# Minibinder variants against an archaeal DUF35 domain-containing protein

Target, a DUF35 domain-containing protein from Archaea: MAHDRIHARQPSHHVDRWSVGRIESIGPRDGHCVVAVRPPDGDPVELVVTLAVRDLFLSRLETDDGGSPVGERVWYRKRGEGP

Starting binder: GPHEIYNAALRFPTENGILQIPPIPVSEKELEEIVEMMRKKGYKATIYYDKNGKIDFVEFEKIPN

In silico complex, binder last:
């Protein structure tokens, strides 16, 4: 439906294709953090990040609704996903 | 100048790929602080510029011990 509220640059400067989705959940896994991301037209994907990356990522994703990252838009690319 | 704000995206490694948050406004000083903080945690940062010379995004890479 309707237009994205793309406020700034999308990651199109490189030939790599990026996917977009919204954070569905974030939780710990074996000393790492799993960010589950739901795209608009597909199955959720799990992105595994270190705790250091989690901390910075979350600090920069502060939301208007009091700090939950769930529902925030992120861009991602999985290894081996084209081009 | 010292008051310039960039809309820089931050790219983070994941076990199986890369995650990028939407560009957020950052000053040059704030970006330098982020880069240094991540360097202390074992990450290398590469700053990429657009064709107009403005910071476009920063890509982080874990440095092996």
């Amino acid at each position: 439906m309707a237009h994205d509220r793309i406020h700034a640059r999308q990651p199109s400067h490189h030939v790599d294709r990026w996917s977009v989705g919204r954070i569905e959940s974030i939780g710990p896994r074996d000393g790492h953090c799993v960010v589950a991301v739901r795209p608009p037209d597909g199955d959720p994907v799990e992105l595994v990040v270190t705790l250091a990356v989690r901390d910075l990522f979350l600090s920069r994703l502060e939301t208007d609704d009091g700090g939950s990252p769930v529902g925030e838009r992120v861009w991602y690319r999985k290894r081996g996903e084209g081009p | 100048g010292p008051h310039e704000i960039y809309n820089a995206a931050l790219r983070f490694p994941t076990e199986n790929g890369i995650l990028q948050i939407p560009p957020i406004p950052v000053s040059e000083k704030e970006l330098e602080e982020i880069v240094e903080m991540m360097r202390k945690k074992g990450y290398k940062a590469t700053i990429y510029y657009d064709k107009n010379g403005k910071i476009d995004f920063v890509e982080f890479e874990k440095i092996p011990n």

All structures and binding outcomes here are computed predictions, not measurements.

## The binder's loop and the interface rim

How does p.Glu15Ser + p.Tyr43Trp compare with the starting binder, the first baseline?

Result: It ranks worse. In the baseline, loop residue Glu15 forms a backbone hydrogen bond with target Val48, and Tyr43 hydrogen-bonds to target Thr50. The variant cannot be placed reliably on the target, so its contacts are unknown.

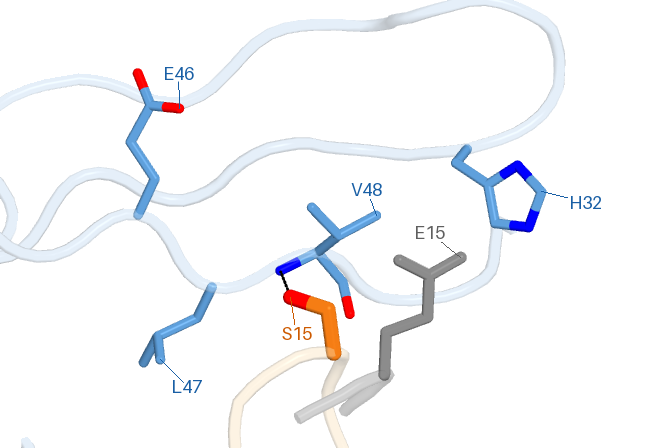
Binder p.Glu15Ser near target Leu47 and Val48, with the old side chain gray, the new one orange and target residues blue. These views use one predicted model apiece and draw its polar contacts as dashes; the text follows the consensus of the predictions, so the two can differ.

What follows from p.Pro13Glu + p.Asp56Glu, in binder strands 1 and 5?

Result: The pair scores below the baseline. Originally, Pro13 only grazes target Val48, Val49 and Val53, and Asp56 grazes target His13. A charge may suit those valines poorly, but no dependable pose emerges to show this.

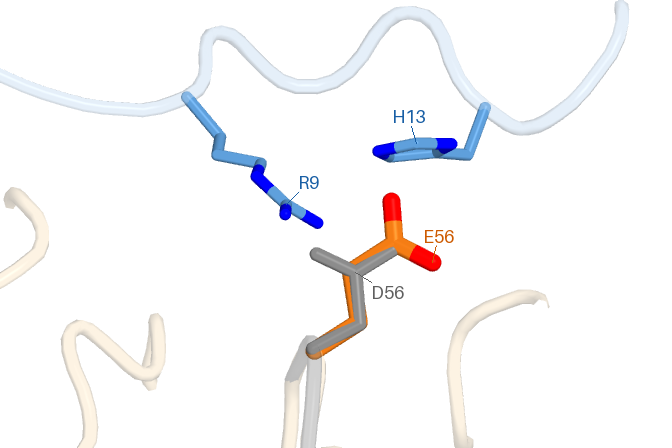
Binder p.Asp56Glu, overlaid on the earlier pose, near target Arg9 and His13.

How does p.Tyr43Trp, in strand 4, fare alone?

Result: It ranks worse, and its placement is uncertain. Tyr43 rests against target Val53 while bonding to target Thr50. Tryptophan is bulkier and lacks the hydroxyl, so it probably cannot fill both roles.

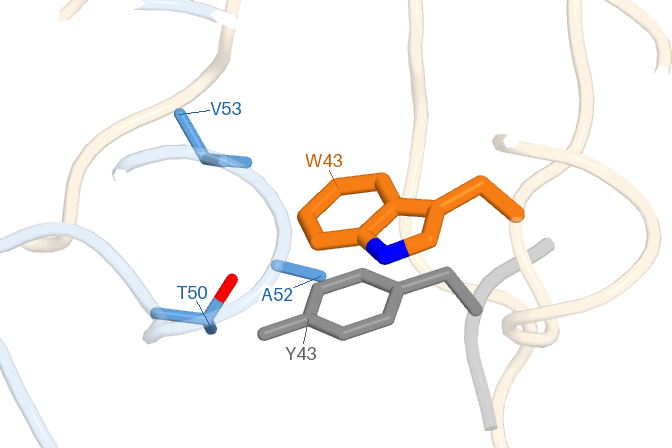
Binder p.Tyr43Trp beside target Thr50, Ala52 and Val53.

## The strands near target Trp18 and Arg60

Where does p.Arg11Gln + p.Gln20Arg, in strands 1 and 2, rank?

Result: About level with the baseline, which stays. Both positions still lie against target Trp18. Arg20 keeps the backbone bond to target Trp75 and adds packing there, while binder Glu30 gains a salt bridge to target Arg60, all without net benefit.

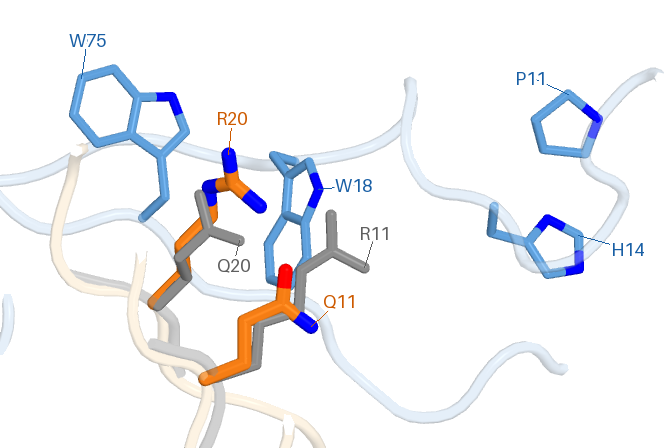
Binder p.Arg11Gln + p.Gln20Arg with target Trp18 and Trp75.

What does p.Val26Lys do in strand 3?

Result: The ranking hardly moves, and Val26 stays. Valine brushes target Arg60, whereas lysine finds no lasting partner. New contacts near the target's N-terminus may offset packing lost at target Phe57 and Arg60.

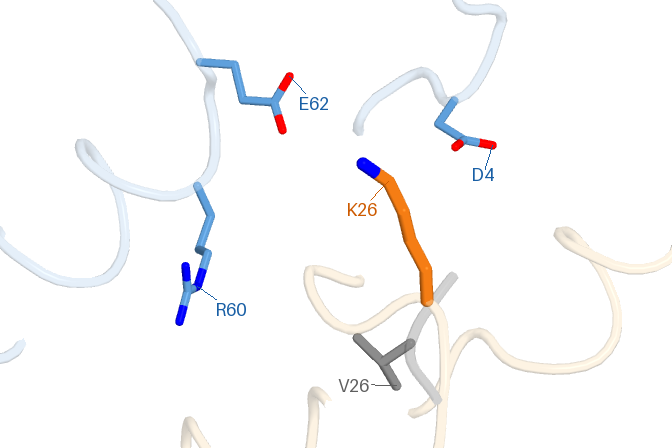
Binder p.Val26Lys near target Asp4, Arg60 and Glu62.

And p.Ile24Lys, in the same strand?

Result: It ranks far better and becomes the baseline. Ile24 leans on target Arg60, while Lys24 only skims target Arg60 and Glu62. However, that arginine now bonds to the backbone of binder Pro25, meets binder Val26 and forms a salt bridge with binder Glu30, while leaving binder Ile34. The gain may come from this rearrangement as a whole, since the salt bridge appeared earlier without benefit.

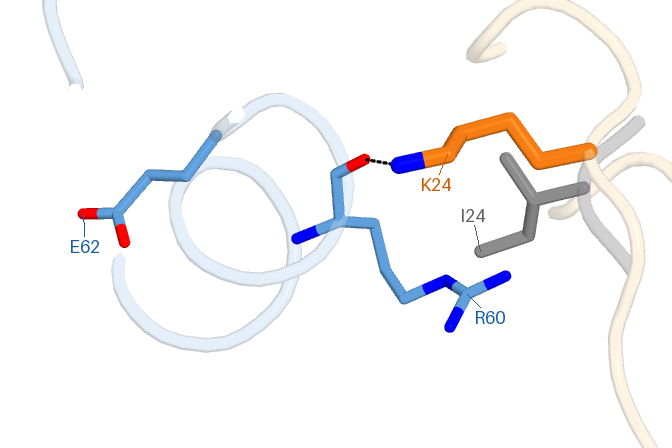
Binder p.Ile24Lys beside target Arg60 and Glu62.

How does p.Ile21Tyr + p.Lys24Asp compare?

Result: It scores far below the baseline, with no trustworthy pose. Loop residue Ile21 had nestled against target Phe57, Arg60 and Leu61. Tyrosine may crowd that site, and aspartate may repel target Glu62, but the effects cannot be separated.

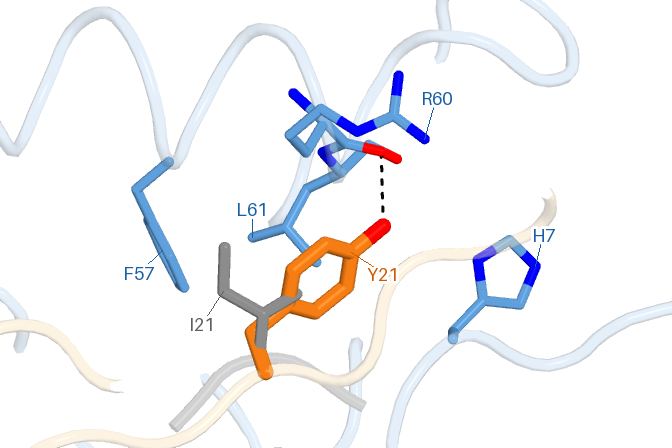
Binder p.Ile21Tyr with target Phe57, Arg60 and Leu61.

## The binder's first two strands and their loops

What is the effect of p.Ile18Ser in strand 2?

Result: The variant ranks worse. Serine keeps both the contact with target Trp18 and the backbone bond to target Arg77, but probably covers the tryptophan ring less well. Binder Pro25 also loses its bond to target Arg60.

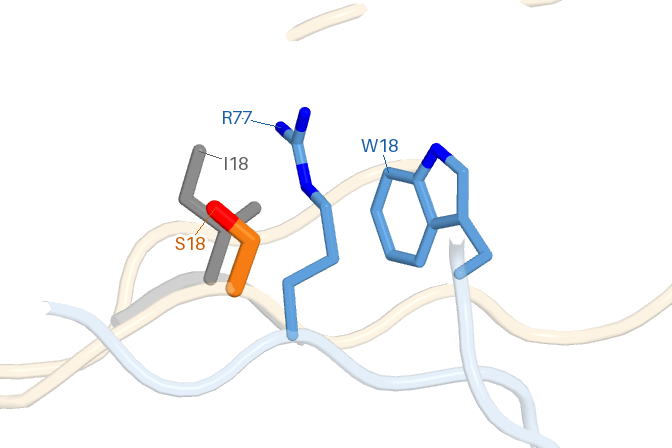
Binder p.Ile18Ser beside target Trp18 and Arg77.

Where does p.Arg11Asn + p.Glu15Tyr stand?

Result: It scores below the baseline. Asn11 still meets target Trp18, and Tyr15 retains the backbone bond to target Val48 but stops packing against it. Binder Pro22 and Pro25 lose their contacts with target Arg73 and Arg60, respectively. Neither substitution can be blamed alone.

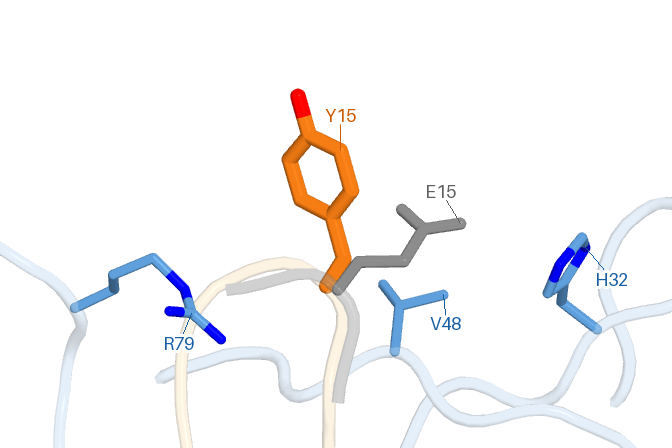
Binder p.Glu15Tyr near target His32, Val48 and Arg79.

What happens with p.Ile18Tyr + p.Ile21Thr?

Result: The pair scores above the baseline, and both substitutions carry forward. Tyr18 keeps isoleucine's contacts and also lies against target Arg77, plausibly because aromatic rings pair well with arginine. The smaller Thr21 retains target Phe57 but gives up target Arg60 and Leu61. Either change could account for the gain.

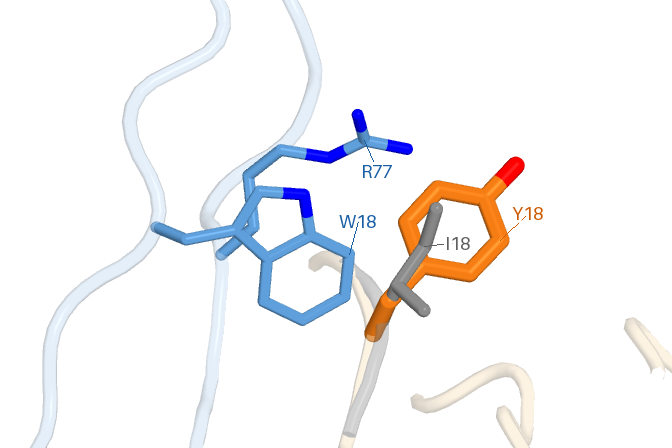
Binder p.Ile18Tyr beside target Trp18 and Arg77.

How does p.Arg11Leu fare in strand 1?

Result: It ranks far worse. Arg11 touches target Trp18 and sits near target Arg77, another positive charge. Leucine preserves the packing and removes the possible repulsion, so the contacts do not explain the drop.

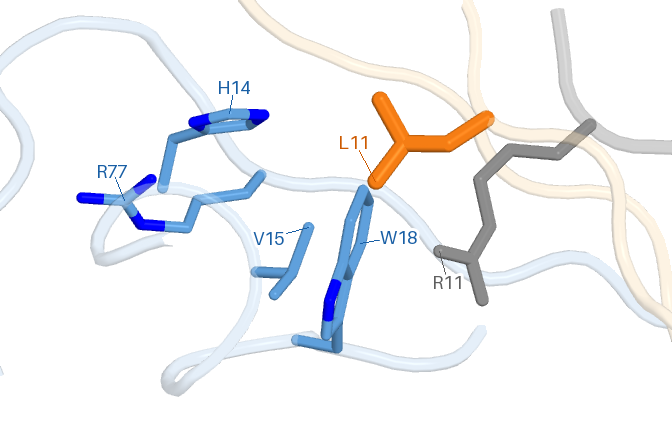
Binder p.Arg11Leu with target His14, Trp18 and Arg77.

What about p.Arg11Trp?

Result: This too scores far below the baseline, although Trp11 reaches target His14 as well as target Trp18. Since glutamine was tolerated in an earlier pair, the position may prefer a long polar side chain to extra hydrophobic surface.

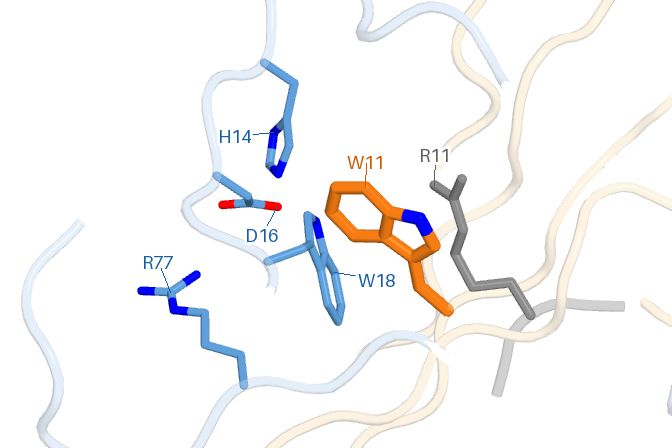
Binder p.Arg11Trp with target His14, Trp18 and Arg77.

How does p.Thr21Phe, in the loop after strand 2, compare?

Result: It ranks far worse. Phe21 keeps contact with target Phe57 and reaches target Val74, but binder Leu19 loses target Phe57 and binder Leu10 loses target Leu56. The ring seems to displace its neighbors, consistent with the earlier variant carrying Tyr21.

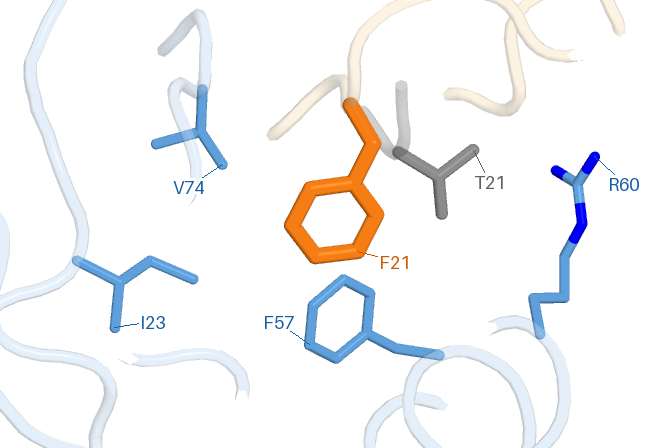
Binder p.Thr21Phe among target Phe57, Arg60 and Val74.

What comes of p.Tyr18Phe + p.Lys51Glu?

Result: The variant roughly ties with the baseline and is not kept. Phe18 holds target Trp18 and the backbone bond to target Arg77, though packing on that arginine lapses. Binder loop position 51 has no persistent target contact in either form. The hydroxyl of Tyr18 appears dispensable.

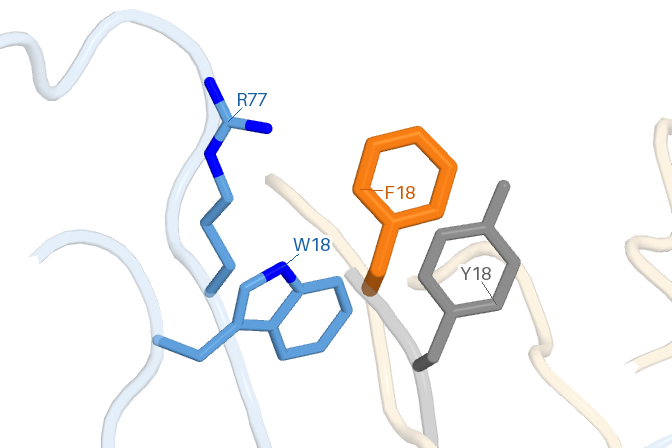
Binder p.Tyr18Phe beside target Trp18 and Arg77.

## The target helix and neighboring strands

Where does p.Gly17Ile + p.Met38Tyr, in the binder's loop and helix, rank?

Result: Far below the baseline. Unlike glycine, Ile17 presses against target Leu47, Arg77 and Lys78. Met38 had rested on target Leu56; Tyr38 contacts target Ala52 and Leu56 and hydrogen-bonds to their backbones. Yet the pose shifts, and binder Glu15 loses its backbone pairing with target Val48. The added bulk may push the loop out of alignment.

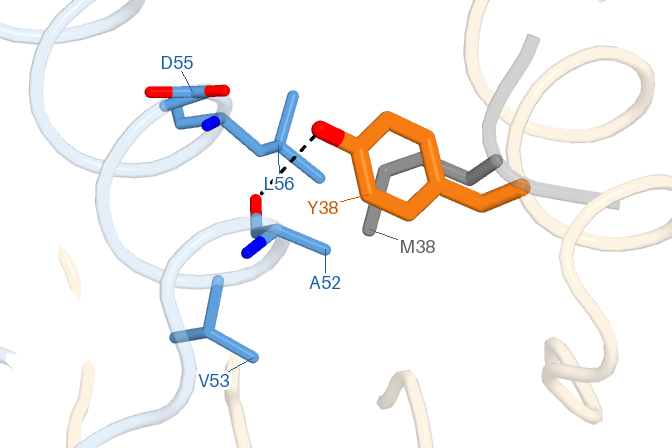
Binder p.Met38Tyr near target Ala52, Val53 and Leu56.

How does p.Arg11Met + p.Ile34Val fare?

Result: It ranks far worse. Met11 still meets target Trp18, and helix residue Val34 still meets target Leu56. The binder moves, however, and its Leu10 and Thr14 lose target Leu56 and Leu47, respectively. This fits a polar preference at position 11, though the shorter valine may contribute.

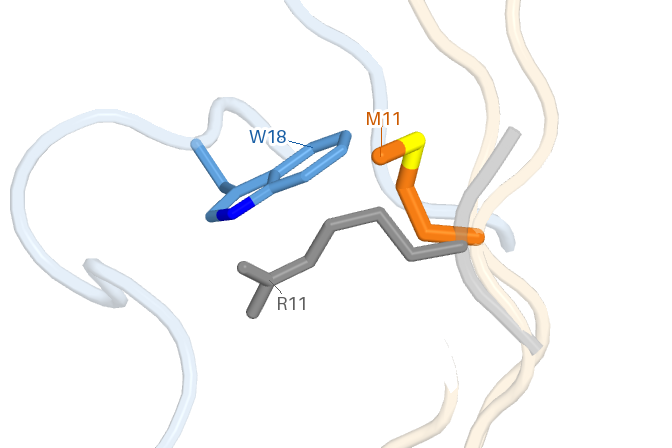
Binder p.Arg11Met beside target Trp18, with the old binder overlaid on the new pose.

What does p.Leu10Phe + p.Phe12Tyr do in strand 1?

Result: It ranks better and becomes the baseline. Both positions keep their partners: target Leu56 and Arg60 for Phe10, and target Val53, Leu56 and Phe57 for Tyr12. Binder Pro13, Tyr18 and Pro22 gain packing on target Val53, Arg79 and Arg73, respectively, while binder Thr14 loses target Leu47. Together, the larger side chains may fit the helix more snugly.

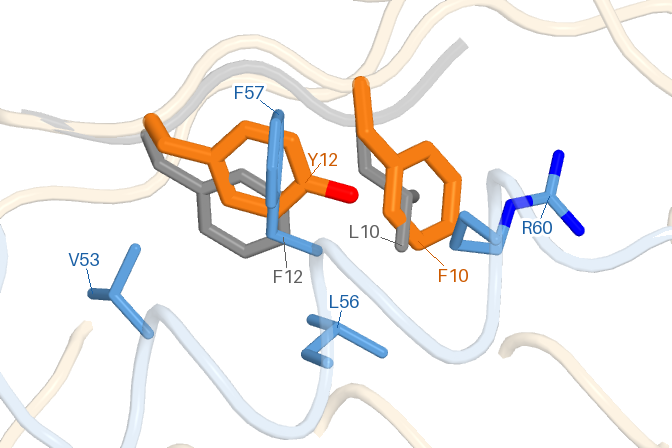
Binder p.Leu10Phe + p.Phe12Tyr with target Val53, Leu56, Phe57 and Arg60.

How does p.Pro13Ile + p.Tyr18Ile compare?

Result: The pair scores below the baseline. Ile13 loses proline's contact with target Val53. Ile18 keeps target Trp18 and its backbone bond but no longer packs against target Arg77 or Arg79. Binder Glu15 also parts from target Val48, suggesting that the intervening loop is disturbed.

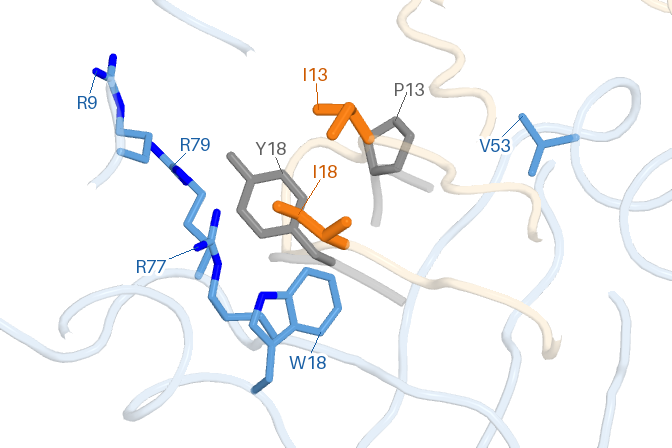
Binder p.Pro13Ile + p.Tyr18Ile with target Trp18, Val53, Arg77 and Arg79.

## The whole interface

The best design carries p.Leu10Phe + p.Phe12Tyr + p.Ile18Tyr + p.Ile21Thr + p.Ile24Lys. It ranks far better than the start, and its interface is predicted with confidence.

Final binder: GPHEIYNAAFRYPTENGYLQTPPKPVSEKELEEIVEMMRKKGYKATIYYDKNGKIDFVEFEKIPN

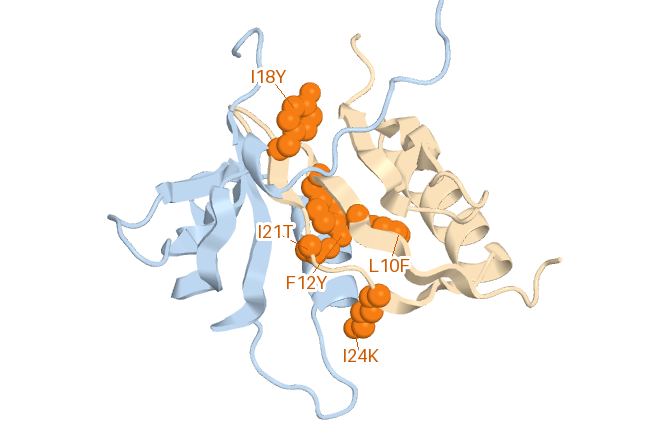
The final complex, with the target pale blue, the binder pale orange and side chains that differ from the start as orange spheres.

The predictions favor a binder whose positions 15, 16, 18 and 20 pair backbone to backbone with target Val48, Arg79, Arg77 and Trp75, respectively. They also favor covering the target helix at Val53, Leu56 and Phe57 with aromatic residues at binder positions 10 and 12, supported by Pro13, Leu19, Ile34, Met38 and Tyr43.

Elsewhere on the binder, the preferred choices are an aromatic ring at 18 against target Trp18, a compact residue such as threonine at 21, lysine at 24 beside target Arg60, and a long polar side chain at 11. The predictions disfavor hydrophobic residues at 11, serine at 18, aromatic rings at 21, tryptophan at 43, and added bulk at 17 and 38 together. Extra contacts are not expected to help when they displace backbone pairing or neighboring packing.